Researcher: The target is osmotically inducible protein OsmC from the Bacteroidota/Chlorobiota group, possibly just one domain of it. The site spans two helical stretches and their adjoining loops, and the binder is an antibody Fv.

Target: MGNGEAFSPTDLFATSLGICGITTIAIKMKDMDINFDNTAVRVEKHMTTDLPRKVAKVIVEYTFAQRINELYRDTIRKIAESCPVALSISPEVEKVYIYNFPDQLPLRFDFEIISPLSASTFI

Starting design: VH: QVQLVQSGAEVKKPGSSVKVSCKASGGTSDPYQISWVRQAPGQGLEWMGGINHGVDKANYAQKFQGRVTITADESTSTAYMELSSLRSEDTAVYYCARQSLIFGPDGSLRPGGSVIWGQGTTVTVSS VL: QSALTQPASVSASPGQSITISCTGTSSDIGGYDRVSWYQQHPGKAPKLLIFDVNQRPSGVSHRFSGSKSGNTASLTISGLQAEDEADYYCASYLGRGRWVFGTGTKVTVL

The predicted pose of the binder on its target:
């Protein structure tokens, strides 16, 4: 609704690529007990600048709602990029995938999370 | 070879809780599931729950939902099972077991042919 | 979920073959090809004999074989030996990382 009341056919084409990827991940990894619900999917459609007019590039950006261990990330990317829609569209369409894997655990530099101004002394 | 070493035997009163540890000795980087399985005296094996390596959420058998908590500490290669509101029926040997997981051609994970069991931890609940 | 049903006991003489059944539903054995079999001697932890219905881990005797038809899995022990006297459990995948064991079968070698 916010992006217009009528989606063009090429908007549906681009959206289908994005939705296919996350849906295929959820299906194939259903036994992993990783929650893919609330994954944000952002899709950008870029048309050709010259004739003939067609979809030149689709950018698909996934932002996962939970931490996903590094061990599983390559498999997630492989599944999304080989989903049925990705395999079915013309190879002339450039597909660009962006994956945002949040890190919910503290890193080794825990002292970054210490704020501050209370930097009383040290040492 | 990886071994699983569990914490020692426990004697508990009804209504209390017990937390059993399961530490892998030796390194591992392969995908696996840690399961907790108990066996009451003279009884069969009973799957309680499990947790996949690198995943924060555990899975539980319906019977234990709400009483069992399974966690893992990747930095120490240790899994934990905590069972609360203990009853005499919870008297059993509690095992941890690690089963390898293999990525299939379709990207799914499936059990592999390697299962390693801990030595078992006897928990006795008596009044 | 209910435990998978196994016969309580099976006995046979050395050299004979036995088959242990493990019966579940379409939600477990019938729905997945992920059935395991474990051997347990008294006082010891279980040992994996079969995984994925019919796959034998390295080091397990070829005398152990598994099969499945519909909602029933079977473990066959051929050439029964004294050391095969133990308890045997099937386990089936339930989906979403969950498992269930069978009720167990005591094998006695006569």
């Amino acid at each position: 609704m916010g992006n217009g009341e009528a989606f063009s056919p090429t908007d549906l084409f681009a959206t289908s690529l994005g939705i296919c990827g996350i849906t295929t991940i959820a299906i194939k990894m259903k036994d992993m007990d990783i929650n893919f619900d609330n994954t944000a999917v952002r899709v950008e459609k870029h048309m050709t600048t010259d004739l003939p007019r067609k979809v030149a590039k689709v950018i698909v950006e996934y932002t996962f709602a939970q931490r996903i261990n590094e061990l599983y990330r390559d498999t997630i990317r492989k599944i999304a990029e080989s989903c049925p829609v990705a395999l079915s569209i013309s190879p002339e369409v450039e597909k660009v995938y962006i994956y945002n894997f949040p890190d919910q655990l503290p890193l080794r530099f825990d002292f970054e999370i210490i704020s501050p101004l209370s930097a009383s002394t040290f040492i | 070879q990886v071994q699983l070493v569990q914490s020692g035997a426990e004697v508990k009163k009804p209504g209390s809780s017990v937390k059993v540890s399961c530490k892998a000795s030796g390194g591992t980087s392969d995908p696996y599931q840690i399961s907790w399985v108990r066996q009451a005296p003279g009884q069969g094996l009973e799957w309680m729950g499990g947790i996949n390596h690198g995943v924060d959420k555990a899975n539980y058998a319906q019977k234990f939902q709400g009483r069992v908590t399974i966690t893992a500490d990747e930095s120490t290669s240790t899994a934990y099972m905590e069972l609360s509101s203990l009853r005499s029926e919870d008297t059993a040997v509690y095992y941890c077991a690690r089963q390898s997981l293999i990525f299939g051609p379709d990207g799914s994970l499936r059990p592999g042919g390697s299962v390693i069991w801990g030595q078992g931890t006897t928990v006795t609940v008596s009044s | 979920q209910s435990a998978l049903t196994q016969p309580a006991s099976v006995s046979a003489s050395p050299g004979q073959s036995i088959t242990i059944s493990c019966t579940g539903t379409s939600s477990d054995i019938g729905g997945y090809d992920r059935v395991s079999w474990y051997q347990q001697h008294p006082g010891k932890a279980p040992k994996l004999l079969i995984f994925d219905v019919n796959q034998r881990p390295s080091g397990v005797s070829h005398r152990f074989s598994g099969s499945k038809s519909g909602n029933t899995a079977s473990l066959t022990i051929s050439g029964l030996q004294a050391e095969d006297e133990a308890d045997y459990y099937c386990a089936s995948y339930l989906g979403r990382g969950r498992w269930v064991f069978g009720t167990g079968t005591k094998v006695t070698v006569l």

What holds them together?

Modeller: Every structure and binding effect here is inferred by computation, not observed. H: and L: mark the antibody's heavy and light chains, each numbered sequentially, and unprefixed residues are the target's. H:K57, H:E74 and L:R34 form salt bridges with D33, R67 and D31. CDR-H2 and CDR-H3 cover M32, I34, L71, Y72 and T75. Each variant is compared with the template, the best design so far.

Researcher: Which way does H:D56K/H:K57Q/L:Y93M move binding?

Modeller: Downward, by prediction, with no reliable pose. Glutamine cannot keep H:K57's salt bridge to D33, nor methionine L:Y93's hydrogen bond to D31. Either loss could matter.

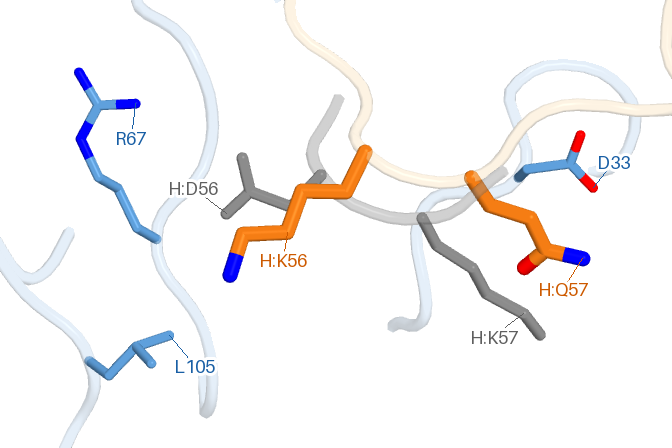
H:K57Q and H:D56K near D33, R67 and L105, with old side chains gray, new ones orange and target residues blue. Dashes in these pictures mark polar contacts in a single prediction; the text counts only contacts that most of the models share.

Researcher: Does H:S29A outperform the template?

Modeller: No, predicted performance is on par. Both side chains only graze L71, so the hydroxyl seems dispensable.

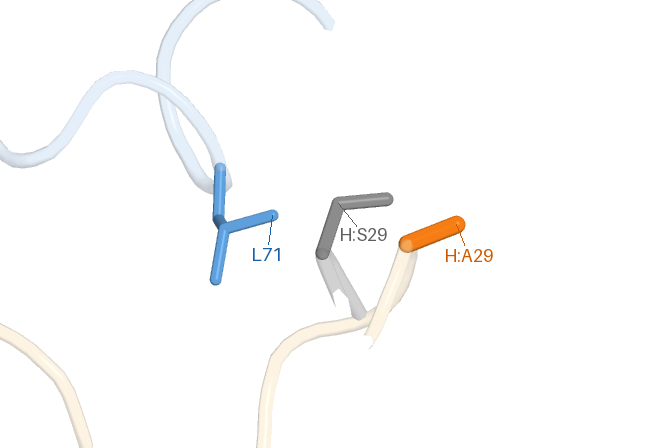
H:S29A beside L71, with the old binder laid onto the new pose.

Researcher: After H:A58T/H:F103W/H:S108A, does the binder attach better?

Modeller: It is expected to attach less well, and its placement is uncertain. H:F103 rests on T75, where tryptophan may be too bulky, but the other changes could also contribute.

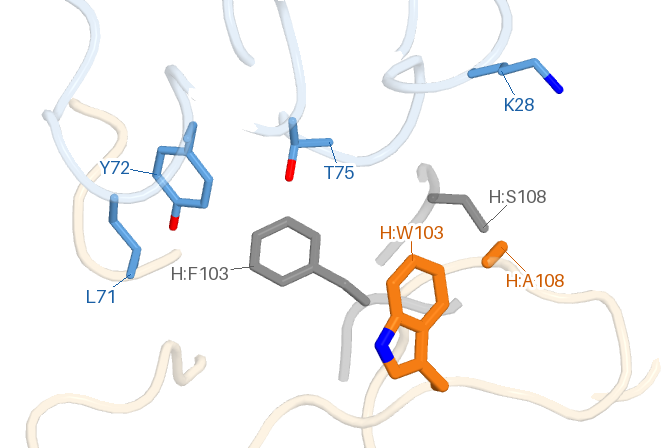
H:F103W and H:S108A near K28, L71, Y72 and T75, with the variant laid onto the earlier pose.

Researcher: Where does H:G107S/H:S108R take binding?

Modeller: Predicted binding stays put. Both new CDR-H3 side chains lie against K28, and the arginine hydrogen-bonds to I27's backbone. H:K57 stops packing on D33, perhaps offsetting that.

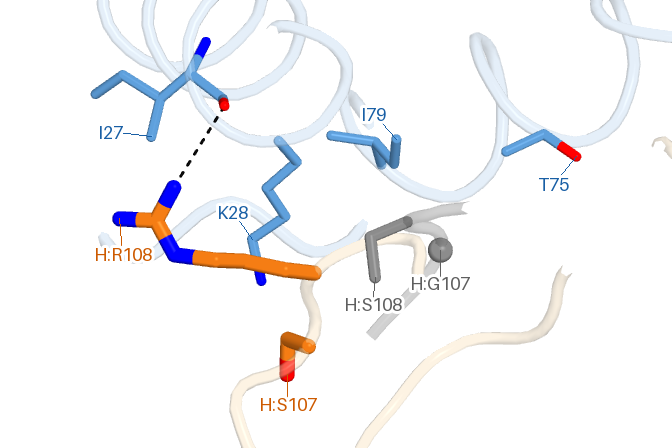
H:G107S and H:S108R with I27, K28, T75 and I79.

Researcher: Does L:Y93W/L:R96Y beat the template?

Modeller: No, it underperforms in the prediction and has no dependable pose. Both original CDR-L3 residues hydrogen-bond to D31, L:R96 through its backbone. Tryptophan lacks L:Y93's hydroxyl, which may matter, though the changes aren't separated.

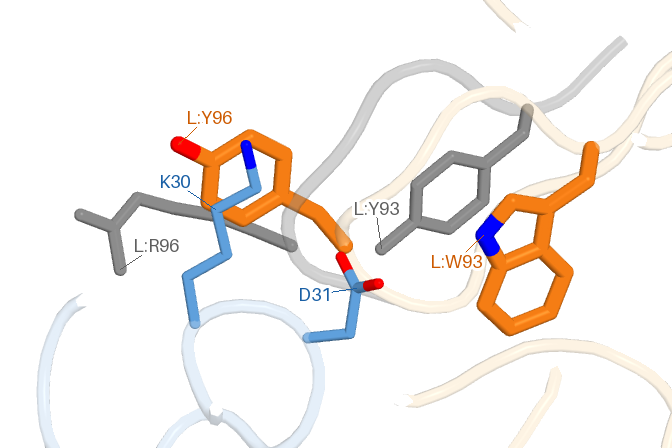
L:Y93W and L:R96Y beside K30 and D31.

Researcher: Is attachment tighter with H:H53F/H:K57I?

Modeller: It is modelled as about the same. Phenylalanine keeps histidine's packing on L71 and backbone bond to Y72. Isoleucine still leans on D33 without the salt bridge, so that charge pair appears replaceable here.

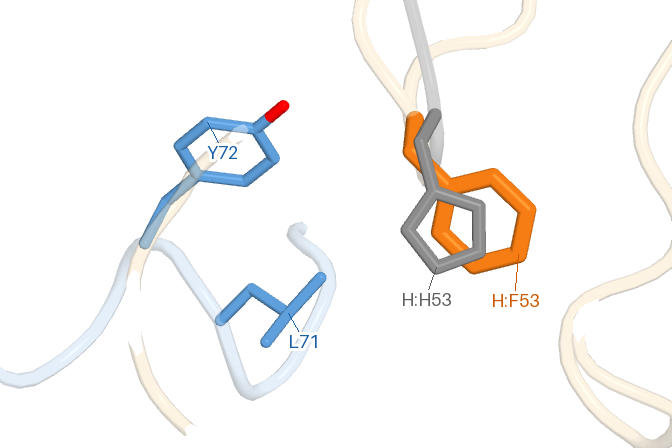
H:H53F beside L71 and Y72.

Researcher: In what direction does H:D56L shift binding?

Modeller: Upward, as computed, and it becomes the template. Neither side chain holds a steady target contact, so the effect seems indirect. H:Y32's backbone and H:N52 gain hydrogen bonds to Y72, and H:G54 gains one to N69. The bonds from H:H53 to Y72 and from L:Y93 and L:R96 to D31 disappear.

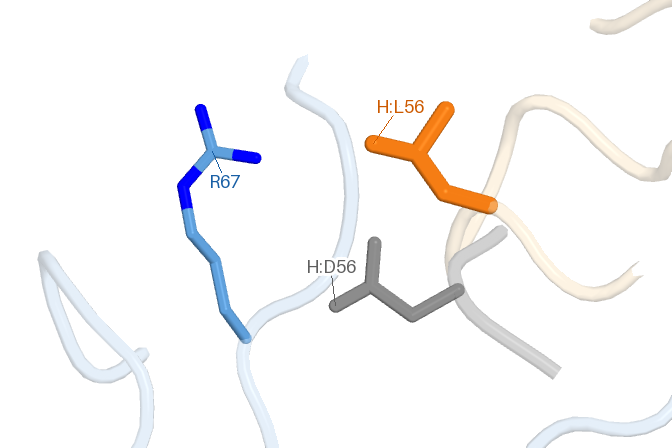
H:D56L near R67.

Researcher: Is H:S108R/L:G95P an improvement on that?

Modeller: Yes, it is predicted to outperform, and both changes carry forward. The contacts don't explain why. Position H:108 trades packing on K28 for a like charge near K30, L:Y93 stops packing on D31, and the proline, like the glycine, only brushes D31. Proline might stiffen CDR-L3.

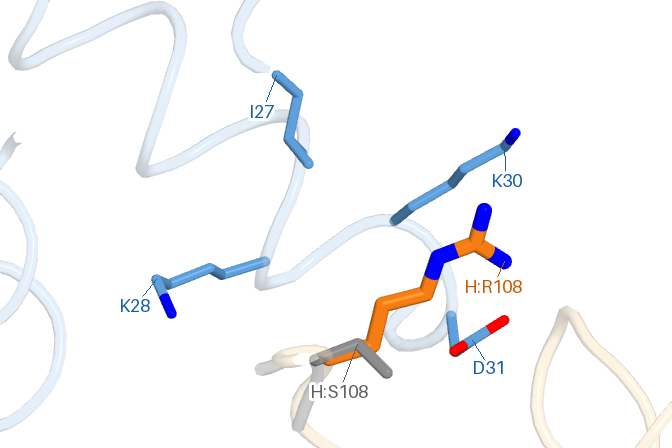
H:S108R with I27, K28, K30 and D31.

Researcher: Does the binder hold on better after H:D30Y/H:N59K/H:R108K?

Modeller: No, less well in the model. H:K59 and H:R110 gain salt bridges to D33 and D31, but L:R34 loses its bridge to D31 and H:N52 its bond to Y72. H:Y30 and H:K108 hardly reach the target. New charge pairs need not bring a net gain.

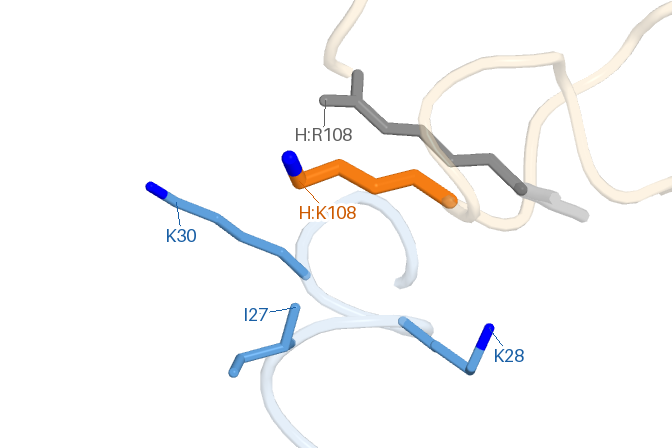
H:R108K near I27, K28 and K30, with the old binder laid onto the new pose.

Researcher: What does H:D30Y/H:Y32K/H:N52P do to binding?

Modeller: Predicted binding falls steeply, leaving no credible pose. H:Y32 packs on L71, and H:N52 hydrogen-bonds to Y72 and M32's backbone. Lysine puts charge by a nonpolar patch and proline cannot donate hydrogen bonds, so both are plausible causes.

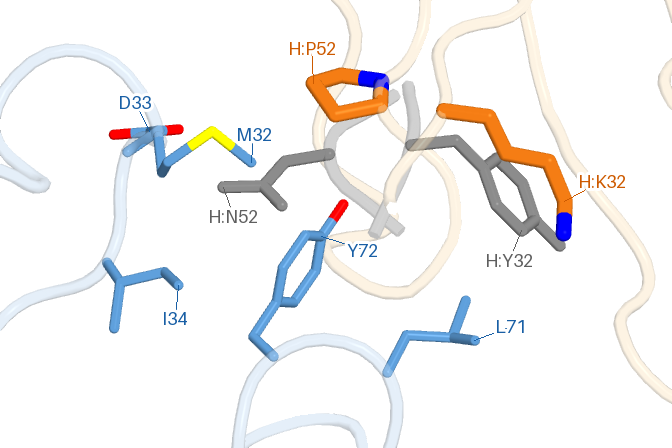
H:Y32K and H:N52P with M32, D33, I34, L71 and Y72.

Researcher: Would H:H53W/L:R96Y surpass the template?

Modeller: It does in the prediction, and takes its place. Where histidine only skims the target, tryptophan packs on N69 and bonds to Y72 through its backbone. L:Y96 keeps the backbone bond to D31 but gives up arginine's packing and salt bridge at D33. The closer CDR-H2 fit may outweigh that, although neither change is isolated.

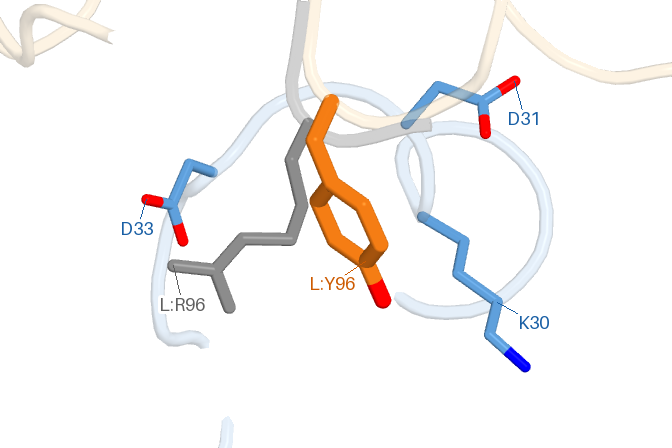
L:R96Y beside K30, D31 and D33.

Researcher: Does H:V55T make it attach better?

Modeller: No, computed attachment is far weaker. Valine packs on I34 and Q66, whereas threonine keeps only I34. H:G54's bond to Y72 and L:R34's bridge to D31 also go. The two side chains are similar in size, so this spot probably needs a nonpolar one.

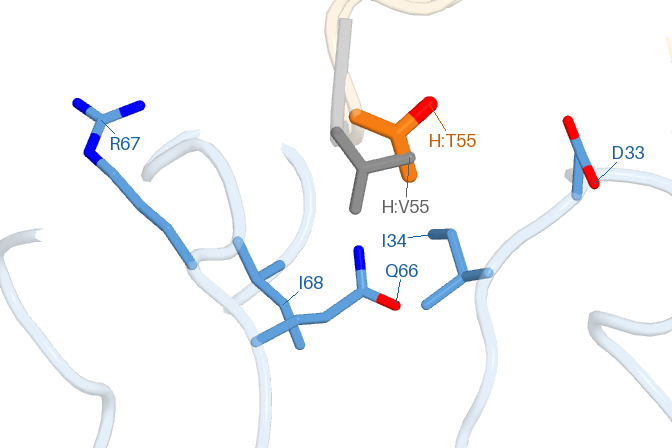
H:V55T among D33, I34, Q66, R67 and I68.

Researcher: Does H:D30E move binding either way?

Modeller: No shift is predicted. Both acids sit at the edge of the interface, scarcely meeting L71.

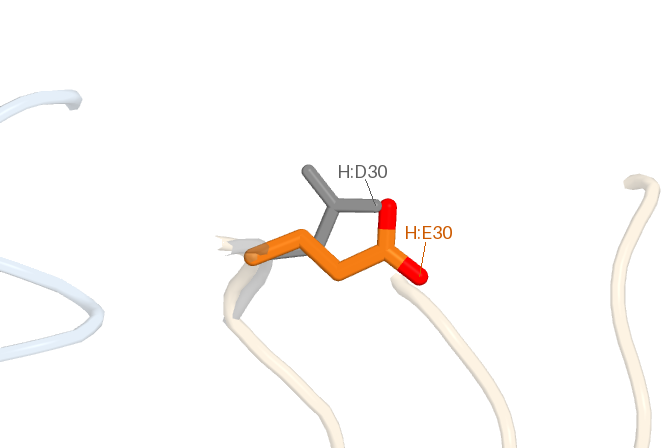
H:D30E, with no target residue close enough to draw.

Researcher: Does L:R34K/L:Y96F come out ahead?

Modeller: No, it is predicted to fall far behind, without a trustworthy pose. L:R34 forms a salt bridge with D31, and the shorter lysine may not reproduce its geometry. L:Y96 binds D31 through its backbone, but losing its hydroxyl could still contribute.

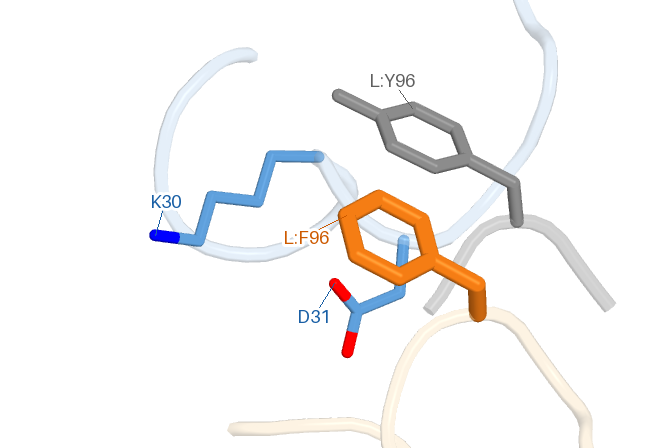
L:Y96F beside K30 and D31.

Researcher: After H:D30E/H:F103L/H:G107Y, is the grip stronger?

Modeller: Yes, by prediction, and this becomes the template. H:L103 keeps T75 and I79 while exchanging K28 for K78. H:Y107 packs on K28, I79 and S82 and hydrogen-bonds to S82, where glycine offers almost nothing. H:D106 gains a bond to K28 and H:R108 one to I27, though H:L101 leaves Y72. Since H:D30E alone is neutral, the CDR-H3 pair probably supplies the gain.

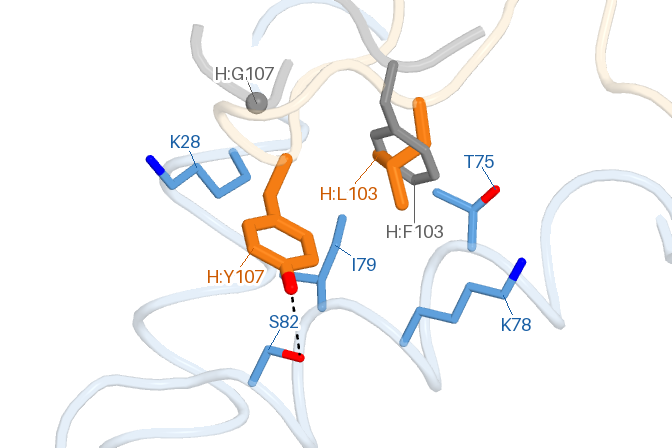
H:F103L and H:G107Y with K28, T75, K78, I79 and S82, the old binder laid onto the new pose.

Researcher: Which way does binding go with H:P31V/H:W53Y/H:L109K?

Modeller: Sharply downward in the model, with no settled pose. All three original residues touch Y72, and H:L109 also covers M32 and T75. Burying lysine there is probably costly, but the blame may be shared.

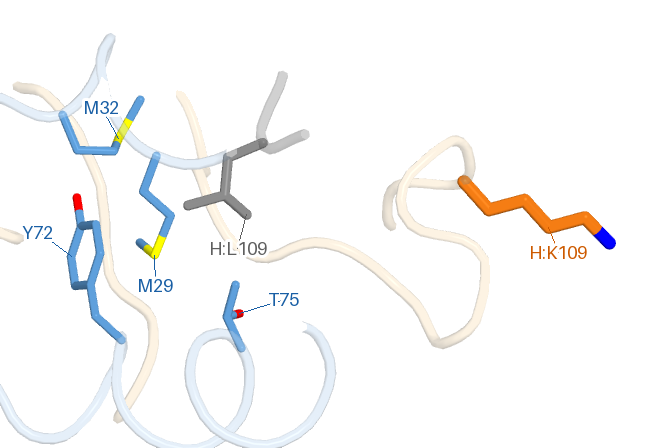
H:L109K near M29, M32, Y72 and T75, with the variant laid onto the earlier pose.

Researcher: Does H:L101P/H:R108S/L:Y96G outperform the template?

Modeller: No, predicted binding is much worse. Position H:101 moves from M32 to Y72, serine loses arginine's bond to I27, and glycine gives up tyrosine's packing on D31 and D33. CDR-H1 contacts rearrange too. The smaller side chains probably leave the site less well covered.

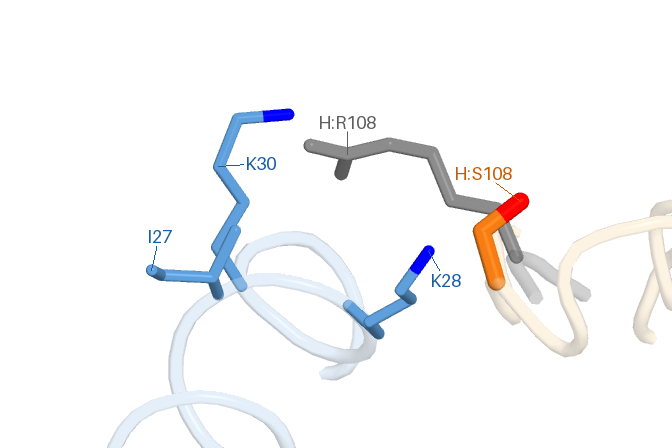
H:R108S near I27, K28 and K30.

Researcher: Which design is best overall?

Modeller: The one carrying H:D30E/H:H53W/H:D56L/H:F103L/H:G107Y/H:S108R/L:G95P/L:R96Y. It is predicted to bind far better than the start, with a confidently modelled interface.

Final design: VH: QVQLVQSGAEVKKPGSSVKVSCKASGGTSEPYQISWVRQAPGQGLEWMGGINWGVLKANYAQKFQGRVTITADESTSTAYMELSSLRSEDTAVYYCARQSLILGPDYRLRPGGSVIWGQGTTVTVSS VL: QSALTQPASVSASPGQSITISCTGTSSDIGGYDRVSWYQQHPGKAPKLLIFDVNQRPSGVSHRFSGSKSGNTASLTISGLQAEDEADYYCASYLPYGRWVFGTGTKVTVL

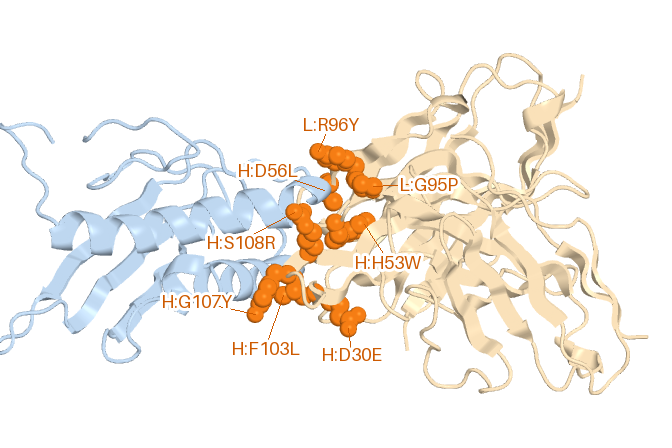
The whole final complex, with the target pale blue, the binder pale orange and side chains that differ from the start as orange spheres.

Researcher: What does this target want from a binder?

Modeller: The predictions favor nonpolar cover over M32, L71, Y72 and T75, supplied by H:P31, H:Y32, H:L101 and H:L109, and valine at H:55 against I34 and Q66. They favor leucine at H:103 together with tyrosine at H:107 along the helix from T75 to S82. Hydrogen bonds from H:N52, H:W53, H:G54 and H:R108 hold the site's edges. H:K57 and H:E74 pair with D33 and R67, while L:Y96 packs on D31 and D33. Leucine is preferred to aspartate at H:56, despite making no steady contact.

The clearest thing to avoid is polar threonine at H:55. Combined changes also caution against lysine at H:32 or H:109, proline at H:52, replacing L:R34, and adding salt bridges at the expense of existing contacts.